# Side-chain requirements of a minibinder against an actinomycete anti-sigma factor antagonist

The target is an anti-sigma factor antagonist from Actinomycetes, with the sequence: MIEFTNETLANGVGVIRPVGRLNMVSAPHLGANIDALISDGTVRLVVDLAGTDFIDSSGLGALITGLKKTRQAGGDLRLANPTAQITAVLEMTNLNKVLQPVATVDGAY

The starting design is a minibinder of 82 residues: PPRPLTRIEVALLGNLPEEHREVARALRRLVRAGASLAEIRAAARSYRRRMNARGFGMRITIIEDIELGPDVVARVIVERAQ

Predicted structure:
Amino acid sequence: MIEFTNETLANGVGVIRPVGRLNMVSAPHLGANIDALISDGTVRLVVDLAGTDFIDSSGLGALITGLKKTRQAGGDLRLANPTAQITAVLEMTNLNKVLQPVATVDGAY
Amino acid sequence: PPRPLTRIEVALLGNLPEEHREVARALRRLVRAGASLAEIRAAARSYRRRMNARGFGMRITIIEDIELGPDVVARVIVERAQ
């Protein structure tokens, strides 16, 4: 289905790497990964989109929900390595200003 | 001083057929007429239900309660359902 590889960087930032498509089926799994990190005390998150080749409004909704939850917990959620498709989706929905993706995981914070 | 205007933005996601474009235009008309977010949500449910009953496969997603912009309180996304 969709796979996640996750890690915590030396500076305490949690990195979530979805591999596959972020859609209605997979969006709850992204949410569960975000919730788990917050529960463990990791509240500065980066979603590394290098392996994510598709996103629809369900995936966007999960990212926005994750952003809200991390900010409520005192942290933040940022995106790294968007593909051209994901960049276009963020621009078409005007969510590029809210989610403001960056080029690399290391540059996110 | 007057209250800040609150804005709901409607976006189309993808190269959508006319039926989806018609729904987006209808929702934008409601926004311009001053419809509340609750009224927009109800209209979106009604349009989605009618379009799906006709076999057009429509999803409408509302993203709210986040800093979407200085004047924006919700984003309504119309897209093709798979």

The site on the target is largely helical. L60, G61 and I64 form a nonpolar surface together with V89, M92, T93, L95 and V98. Around it lie polar groups, including D56 and N94 in loops and S57, S58, K68 and K97 in helices. The binder meets this site mainly with side chains from its four β-strands.

All structures here are computed, and every verdict on binding derives from a prediction of interface quality, not from an experiment. Each step makes one edit to the parent sequence, meaning the best design up to that point, and is judged against it.

## The strands facing the nonpolar surface

Step 1 changes L to D at position 68, in the binder's third strand, where the leucine rests against target V98. The modelled interaction gets stronger, and D68 enters the parent sequence. The aspartate still touches target V98, while binder I66 gains contacts with target L95 and V98. The benefit may therefore be partly indirect, with a smaller, polar residue at position 68 letting the nearby isoleucine settle against nonpolar side chains.

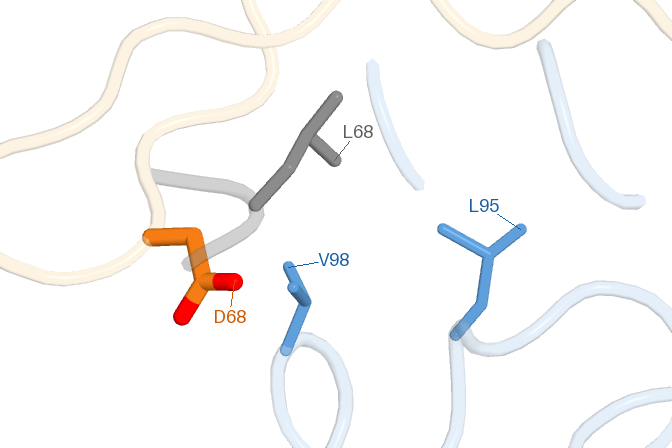
L to D at binder position 68, with the old side chain in gray, the new one in orange, and target L95 and V98 in blue. Only one of the repeated predictions is pictured each time, with dashes for its possible hydrogen bonds; the text counts only contacts that most of the models share.

Step 2 changes I to L at position 63, in the second strand. The isoleucine lies across target L60, G61 and I64. The edit is predicted to be harmless but brings no gain, so the parent sequence stands. Leucine keeps target L60 and G61 and loses target I64, and the backbone of binder E64 gains a hydrogen bond to target K68. An aliphatic side chain of the same volume seems to serve about equally well despite its different branching.

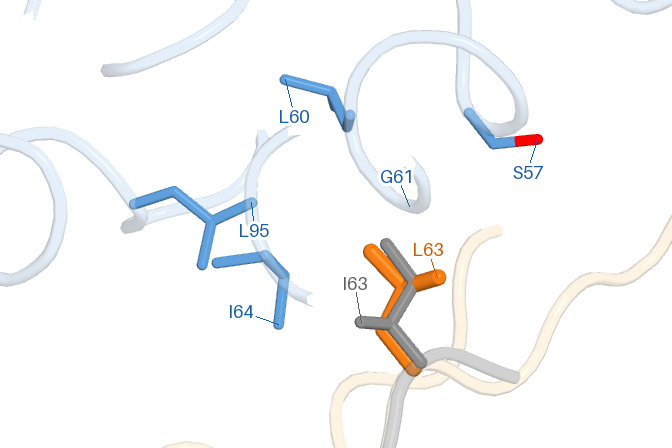
I to L at binder position 63, shown with target S57, L60, G61, I64 and L95.

In step 3 the edit is L to I at position 13, a first-strand residue in contact with target D56, V89 and M92. This variant is predicted to bind better and becomes the parent sequence. The isoleucine retains target D56 and V89 but exchanges M92 for T93. Binder A11 also reaches target T93, and binder E79 picks up a hydrogen bond to the backbone of target S57. β-branched residues generally suit strands, and here the branching may also seat the strand more closely against the target.

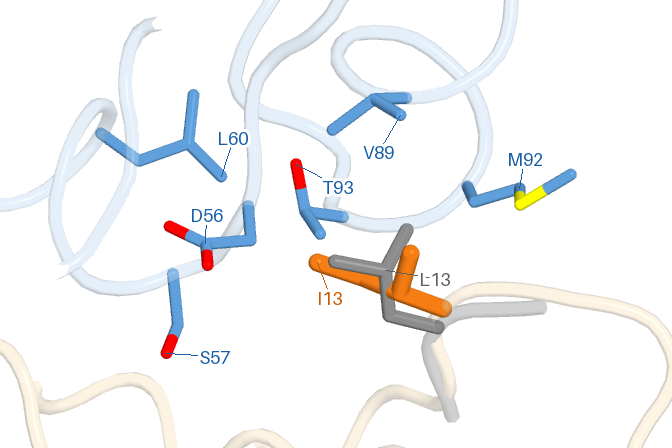
L to I at binder position 13, among target D56, S57, L60, V89, M92 and T93.

Step 4 changes I to K at position 63, replacing the side chain that covers target L60, G61 and I64. The modelled interaction gets much weaker, and the edit is discarded. The variant cannot be placed reliably on the target, so no new contacts can be described. A likely cause is the cost of burying a charged amine on a nonpolar patch that offers nothing in return for the water it must shed.

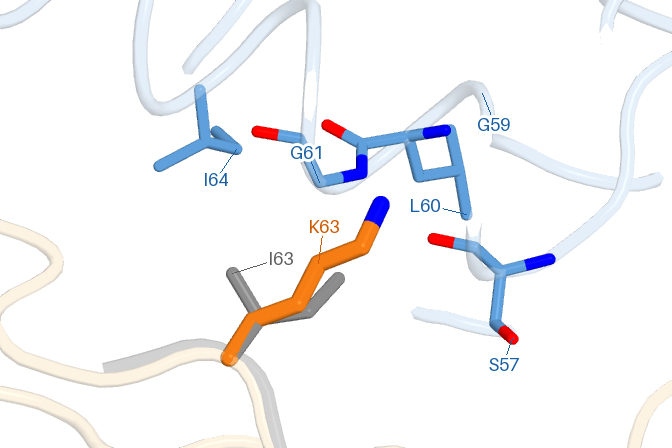
I to K at binder position 63, with the variant laid onto the parent's pose beside target S57, G59, L60, G61 and I64.

## The first helix and the margin near target N94

Step 5 changes E to R at position 22, in the binder's first helix, where the glutamate has no persistent contact with the target. Predicted binding is essentially unchanged, and the parent sequence keeps E22. The arginine finds no stable partner on the target either, which probably explains why a full charge reversal matters so little.

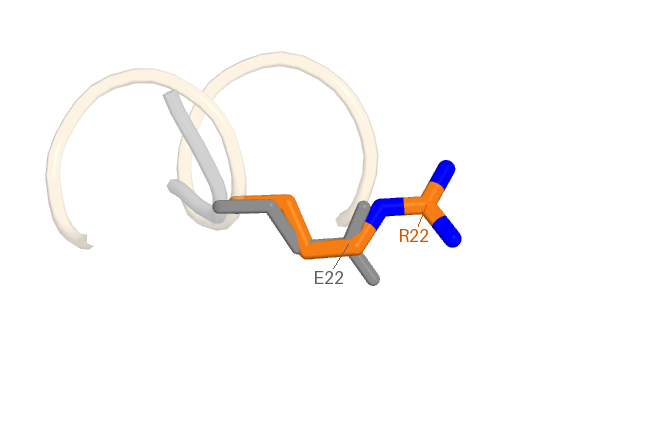
E to R at binder position 22, with no target residue near enough to be drawn.

Step 6 changes E to P at position 9, in the first strand, where the glutamate only grazes target N94. The edit is predicted to be harmful and is not kept. Proline makes no lasting contact with the target, and binder I66 loses its contact with target V98. Since the glutamate contributes so little directly, the cause plausibly lies in the backbone. Proline lacks an amide hydrogen and restricts backbone angles, so it may distort the sheet that positions other interface residues.

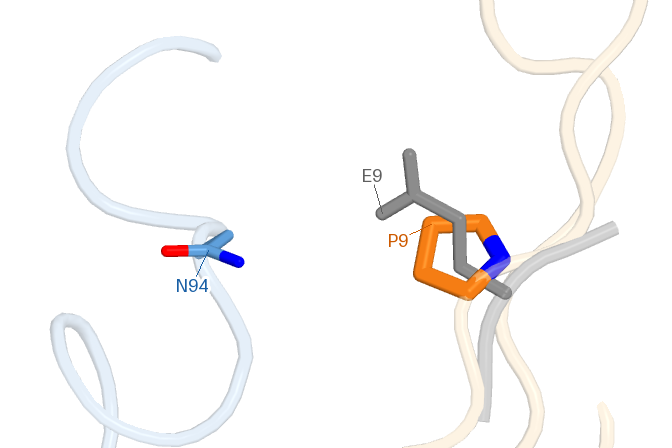
E to P at binder position 9, next to target N94.

Step 7 changes R to K at position 75, in the fourth strand. The arginine donates hydrogen bonds to the backbone of target T93 and N94 and leans on N94. The edit is predicted to be helpful, and K75 is carried forward. Lysine keeps the bond to the target T93 backbone and lies against target L95 instead of N94, while binder I77 loses its contact with target T93. The contacts alone do not explain the gain. One possibility is that the broad guanidinium group fits this margin awkwardly, and that removing it outweighs the lost hydrogen bonding.

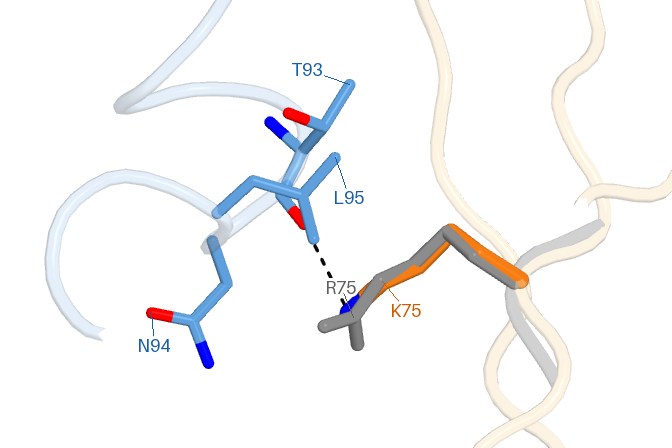
R to K at binder position 75, alongside target T93, N94 and L95.

## The second and third strands and their connecting loop

In step 8 the edit is E to D at position 64, a binder loop residue that brushes target I64 and K68. The modelled interaction stays about as strong, and the parent sequence is retained. The shorter aspartate keeps only a marginal contact with target K68. Elsewhere, binder I77 regains target T93 and binder D65 no longer rests against target K68. These small shifts may offset each other, or may simply matter little.

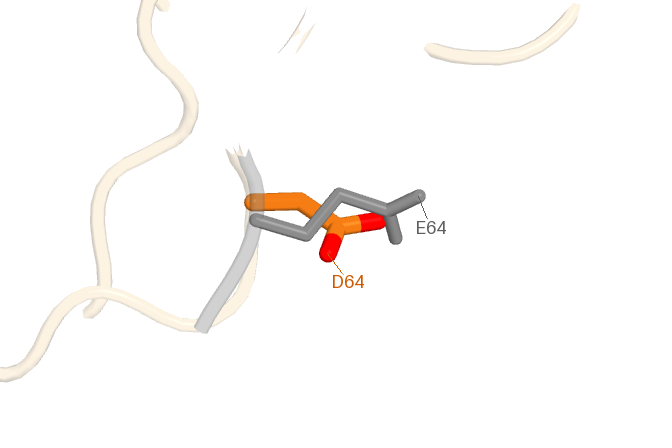
E to D at binder position 64, with no target residue within drawing distance.

Step 9 changes R to K at position 59, in the second strand, where the arginine forms a salt bridge with target D56 and a hydrogen bond with target S58. The variant is predicted to bind about as well, and R59 stays. Lysine reproduces both interactions, which suggests that a long, positively charged hydrogen-bond donor is sufficient here, whichever group carries the charge.

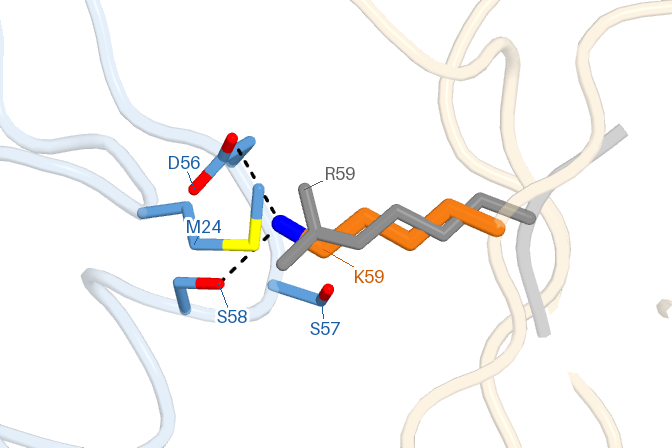
R to K at binder position 59, shown with target M24, D56, S57 and S58.

Step 10 changes I to M at position 66, in the third strand. In the parent sequence this isoleucine sits against target I64, L95 and V98. The variant is predicted to bind worse and is set aside. Methionine holds target I64 and L95 but misses V98, and binder D68 loses its contact with target V98 as well. Hydrophobicity alone appears insufficient, as a flexible, unbranched chain probably covers this patch less well than the compact isoleucine.

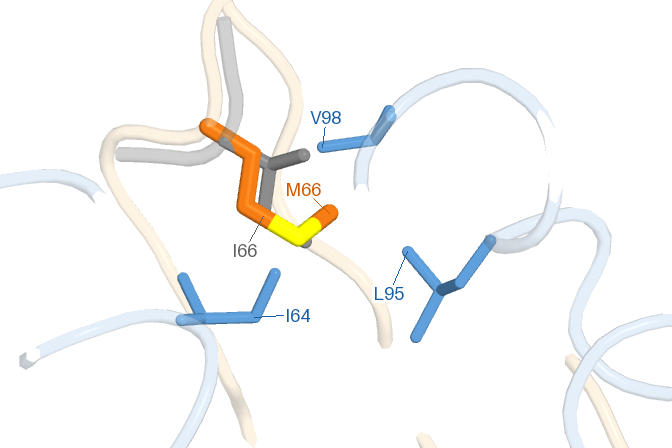
I to M at binder position 66, facing target I64, L95 and V98.

Step 11 changes I to W at position 63, where the isoleucine meets target L60, G61 and I64. The edit is predicted to be very harmful, and the parent sequence is unchanged. Tryptophan keeps those partners and extends to target S57 and L95, and the backbone of binder E64 gains a hydrogen bond to target K68. However, binder D65 loses both its salt bridge and its packing with target K68, and binder I66 parts from target L95. The indole ring seems too large for the space, so that it touches more of the target at its neighbours' expense.

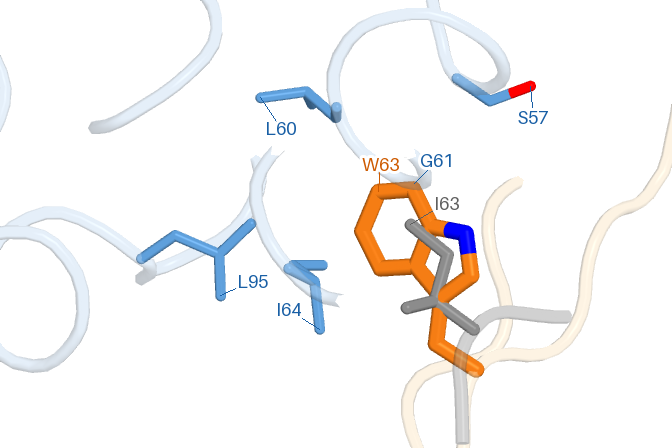
I to W at binder position 63, among target S57, L60, G61, I64 and L95.

In step 12 the edit is T to H at position 61, a second-strand residue that touches target S57 and forms a hydrogen bond with it. Little changes in the modelled interaction, so T61 remains. Histidine preserves both interactions and adds a hydrogen bond to the backbone of the same serine. An extra bond need not give a net gain, perhaps because the groups involved must first give up their bonds to water.

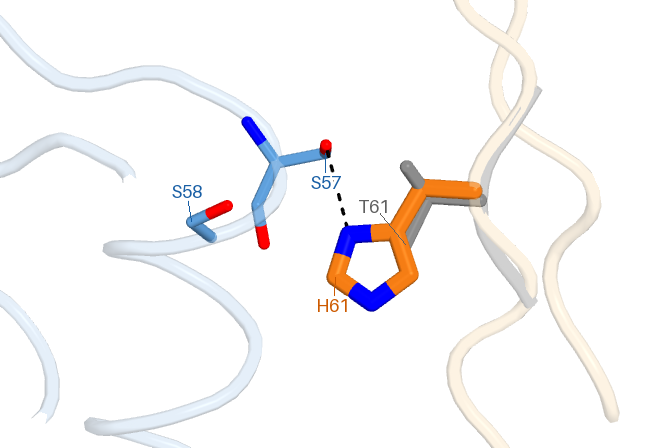
T to H at binder position 61, beside target S57 and S58.

Step 13 changes I to S at position 63, again replacing the contact with target L60, G61 and I64. The resulting design is predicted to bind far worse and is dropped. Serine makes only glancing contact with target G61 and I64 and does not reach L60. Small and polar, it presumably leaves the patch poorly covered. Taken with leucine, lysine and tryptophan, it points to a need for both nonpolar character and intermediate size.

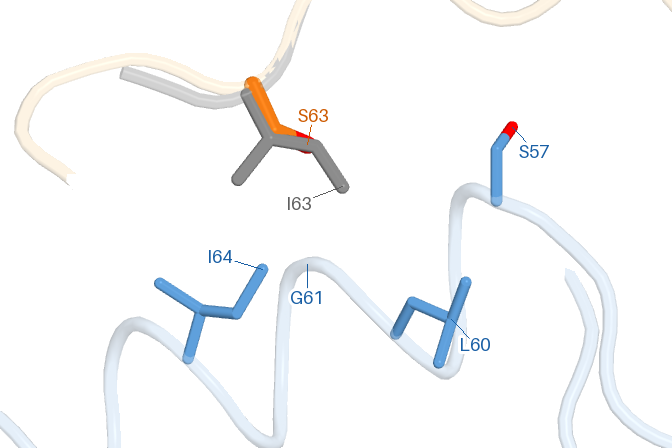
I to S at binder position 63, shown with target S57, L60, G61 and I64.

Step 14 changes D to K at position 65, in the binder loop, where the aspartate lies against target K68 and forms a salt bridge with it. The reversal is predicted to be harmless, though without benefit, and is not adopted. The salt bridge disappears, and the new lysine scarcely reaches target K68. That ion pair probably contributes little, as is common where water can screen the charges. By inference, its loss is unlikely to be the main cost of the tryptophan in step 11.

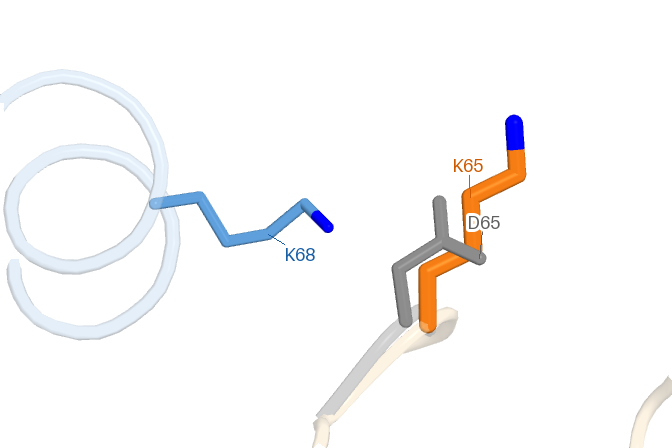
D to K at binder position 65, next to target K68.

## The second helix and the fourth strand

Step 15 changes R to E at position 54, in the binder's second helix, where the arginine has no consistent partner on the target. The modelled interaction is neither clearly stronger nor weaker, and the parent sequence stands. Glutamate likewise makes no sustained contact. As at binder position 22, charge away from the interface appears to have little influence.

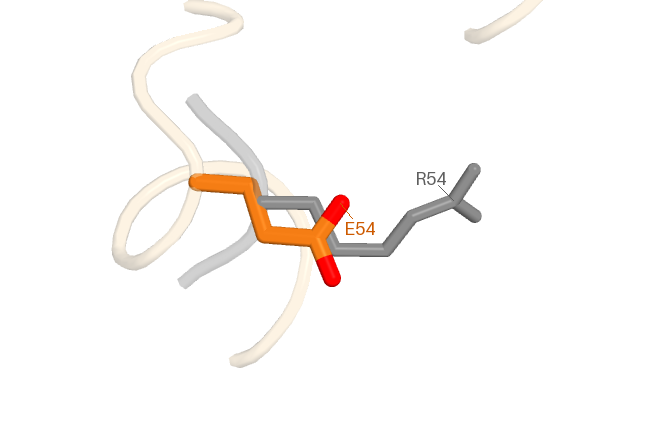
R to E at binder position 54, with no target residue close enough to appear.

Step 16 changes E to R at position 79, in the fourth strand. The glutamate forms a hydrogen bond with target S57 and sits near target D56, which is also negatively charged. The modelled interaction becomes far weaker, and E79 is kept. Arginine does contact target D56 and forms a salt bridge with it, but the bond to target S57 is gone and binder R59 loses its own bridge to D56. The two arginines may compete for one carboxylate while repelling each other. An apparent charge mismatch can thus belong to a polar network that is favorable as a whole.

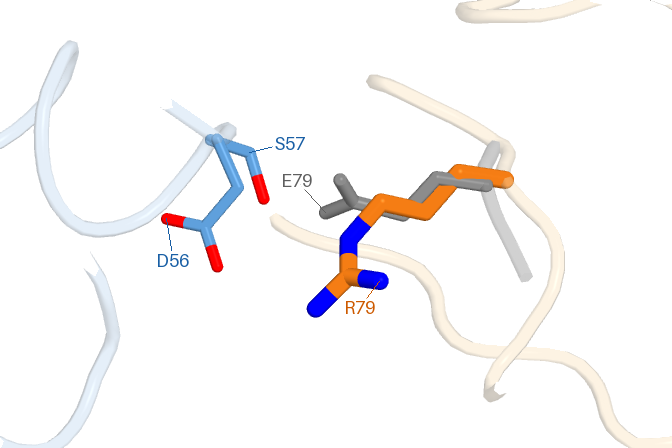
E to R at binder position 79, facing target D56 and S57.

Step 17 changes K to V at position 75, where the lysine bonds to the backbone of target T93 and rests on target L95. Predicted binding is about the same, so the parent sequence keeps K75. Valine only skims target T93 and L95, while binder I77 recovers its contact with target T93. Because a valine side chain cannot form the hydrogen bond, that bond seems dispensable. The gain in step 7 may owe more to the removal of arginine than to anything particular to lysine.

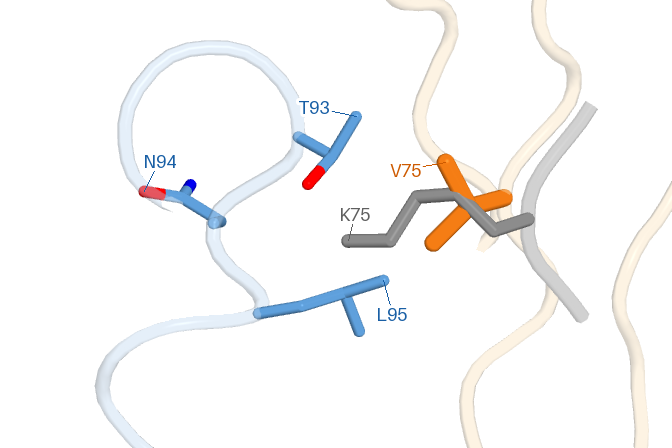
K to V at binder position 75, alongside target T93, N94 and L95.

## The interface as a whole

The best design carries L to D at position 68, L to I at position 13 and R to K at position 75. It is predicted to bind far better than the starting design, and its interface is modelled with confidence. In this complex binder D68 also forms a salt bridge with target K97, which may be a further reason that aspartate suits the position.

Its sequence is: PPRPLTRIEVALIGNLPEEHREVARALRRLVRAGASLAEIRAAARSYRRRMNARGFGMRITIIEDIEDGPDVVAKVIVERAQ

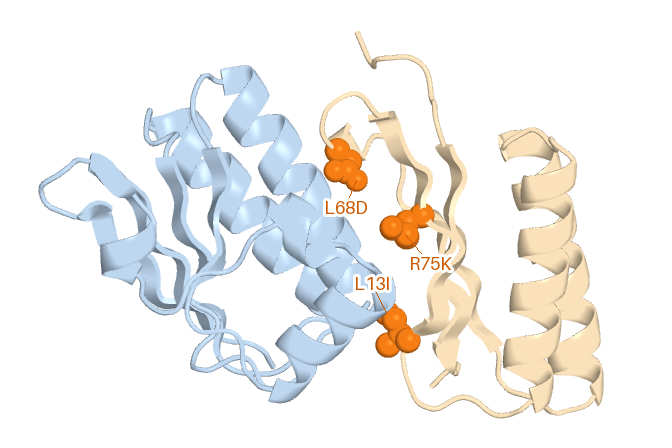
The whole final complex, with the target in pale blue, the binder in pale orange, and the side chains that differ from the start as orange spheres.

The predictions favor a binder that presents branched aliphatic side chains from an undistorted sheet. Binder position 63, over target L60, G61 and I64, accepts isoleucine or leucine, whereas the charged, bulky and small polar replacements all fare much worse. Isoleucine is favored over methionine at position 66, against target I64, L95 and V98, and over leucine at position 13, against target V89 and T93.

Around target D56, S57 and S58, the predictions favor keeping the binder's polar network: arginine or lysine at position 59, threonine or histidine at 61, and glutamate at 79. Near target T93 to V98, they prefer aspartate to leucine at binder position 68, and lysine, or about equally valine, to arginine at 75. Binder positions 22, 54 and 65 tolerate charge reversal, and 64 tolerates a shorter acid. The edits to avoid, on these predictions, are proline at position 9, arginine at 79, methionine at 66, and a departure from a medium-sized nonpolar side chain at 63.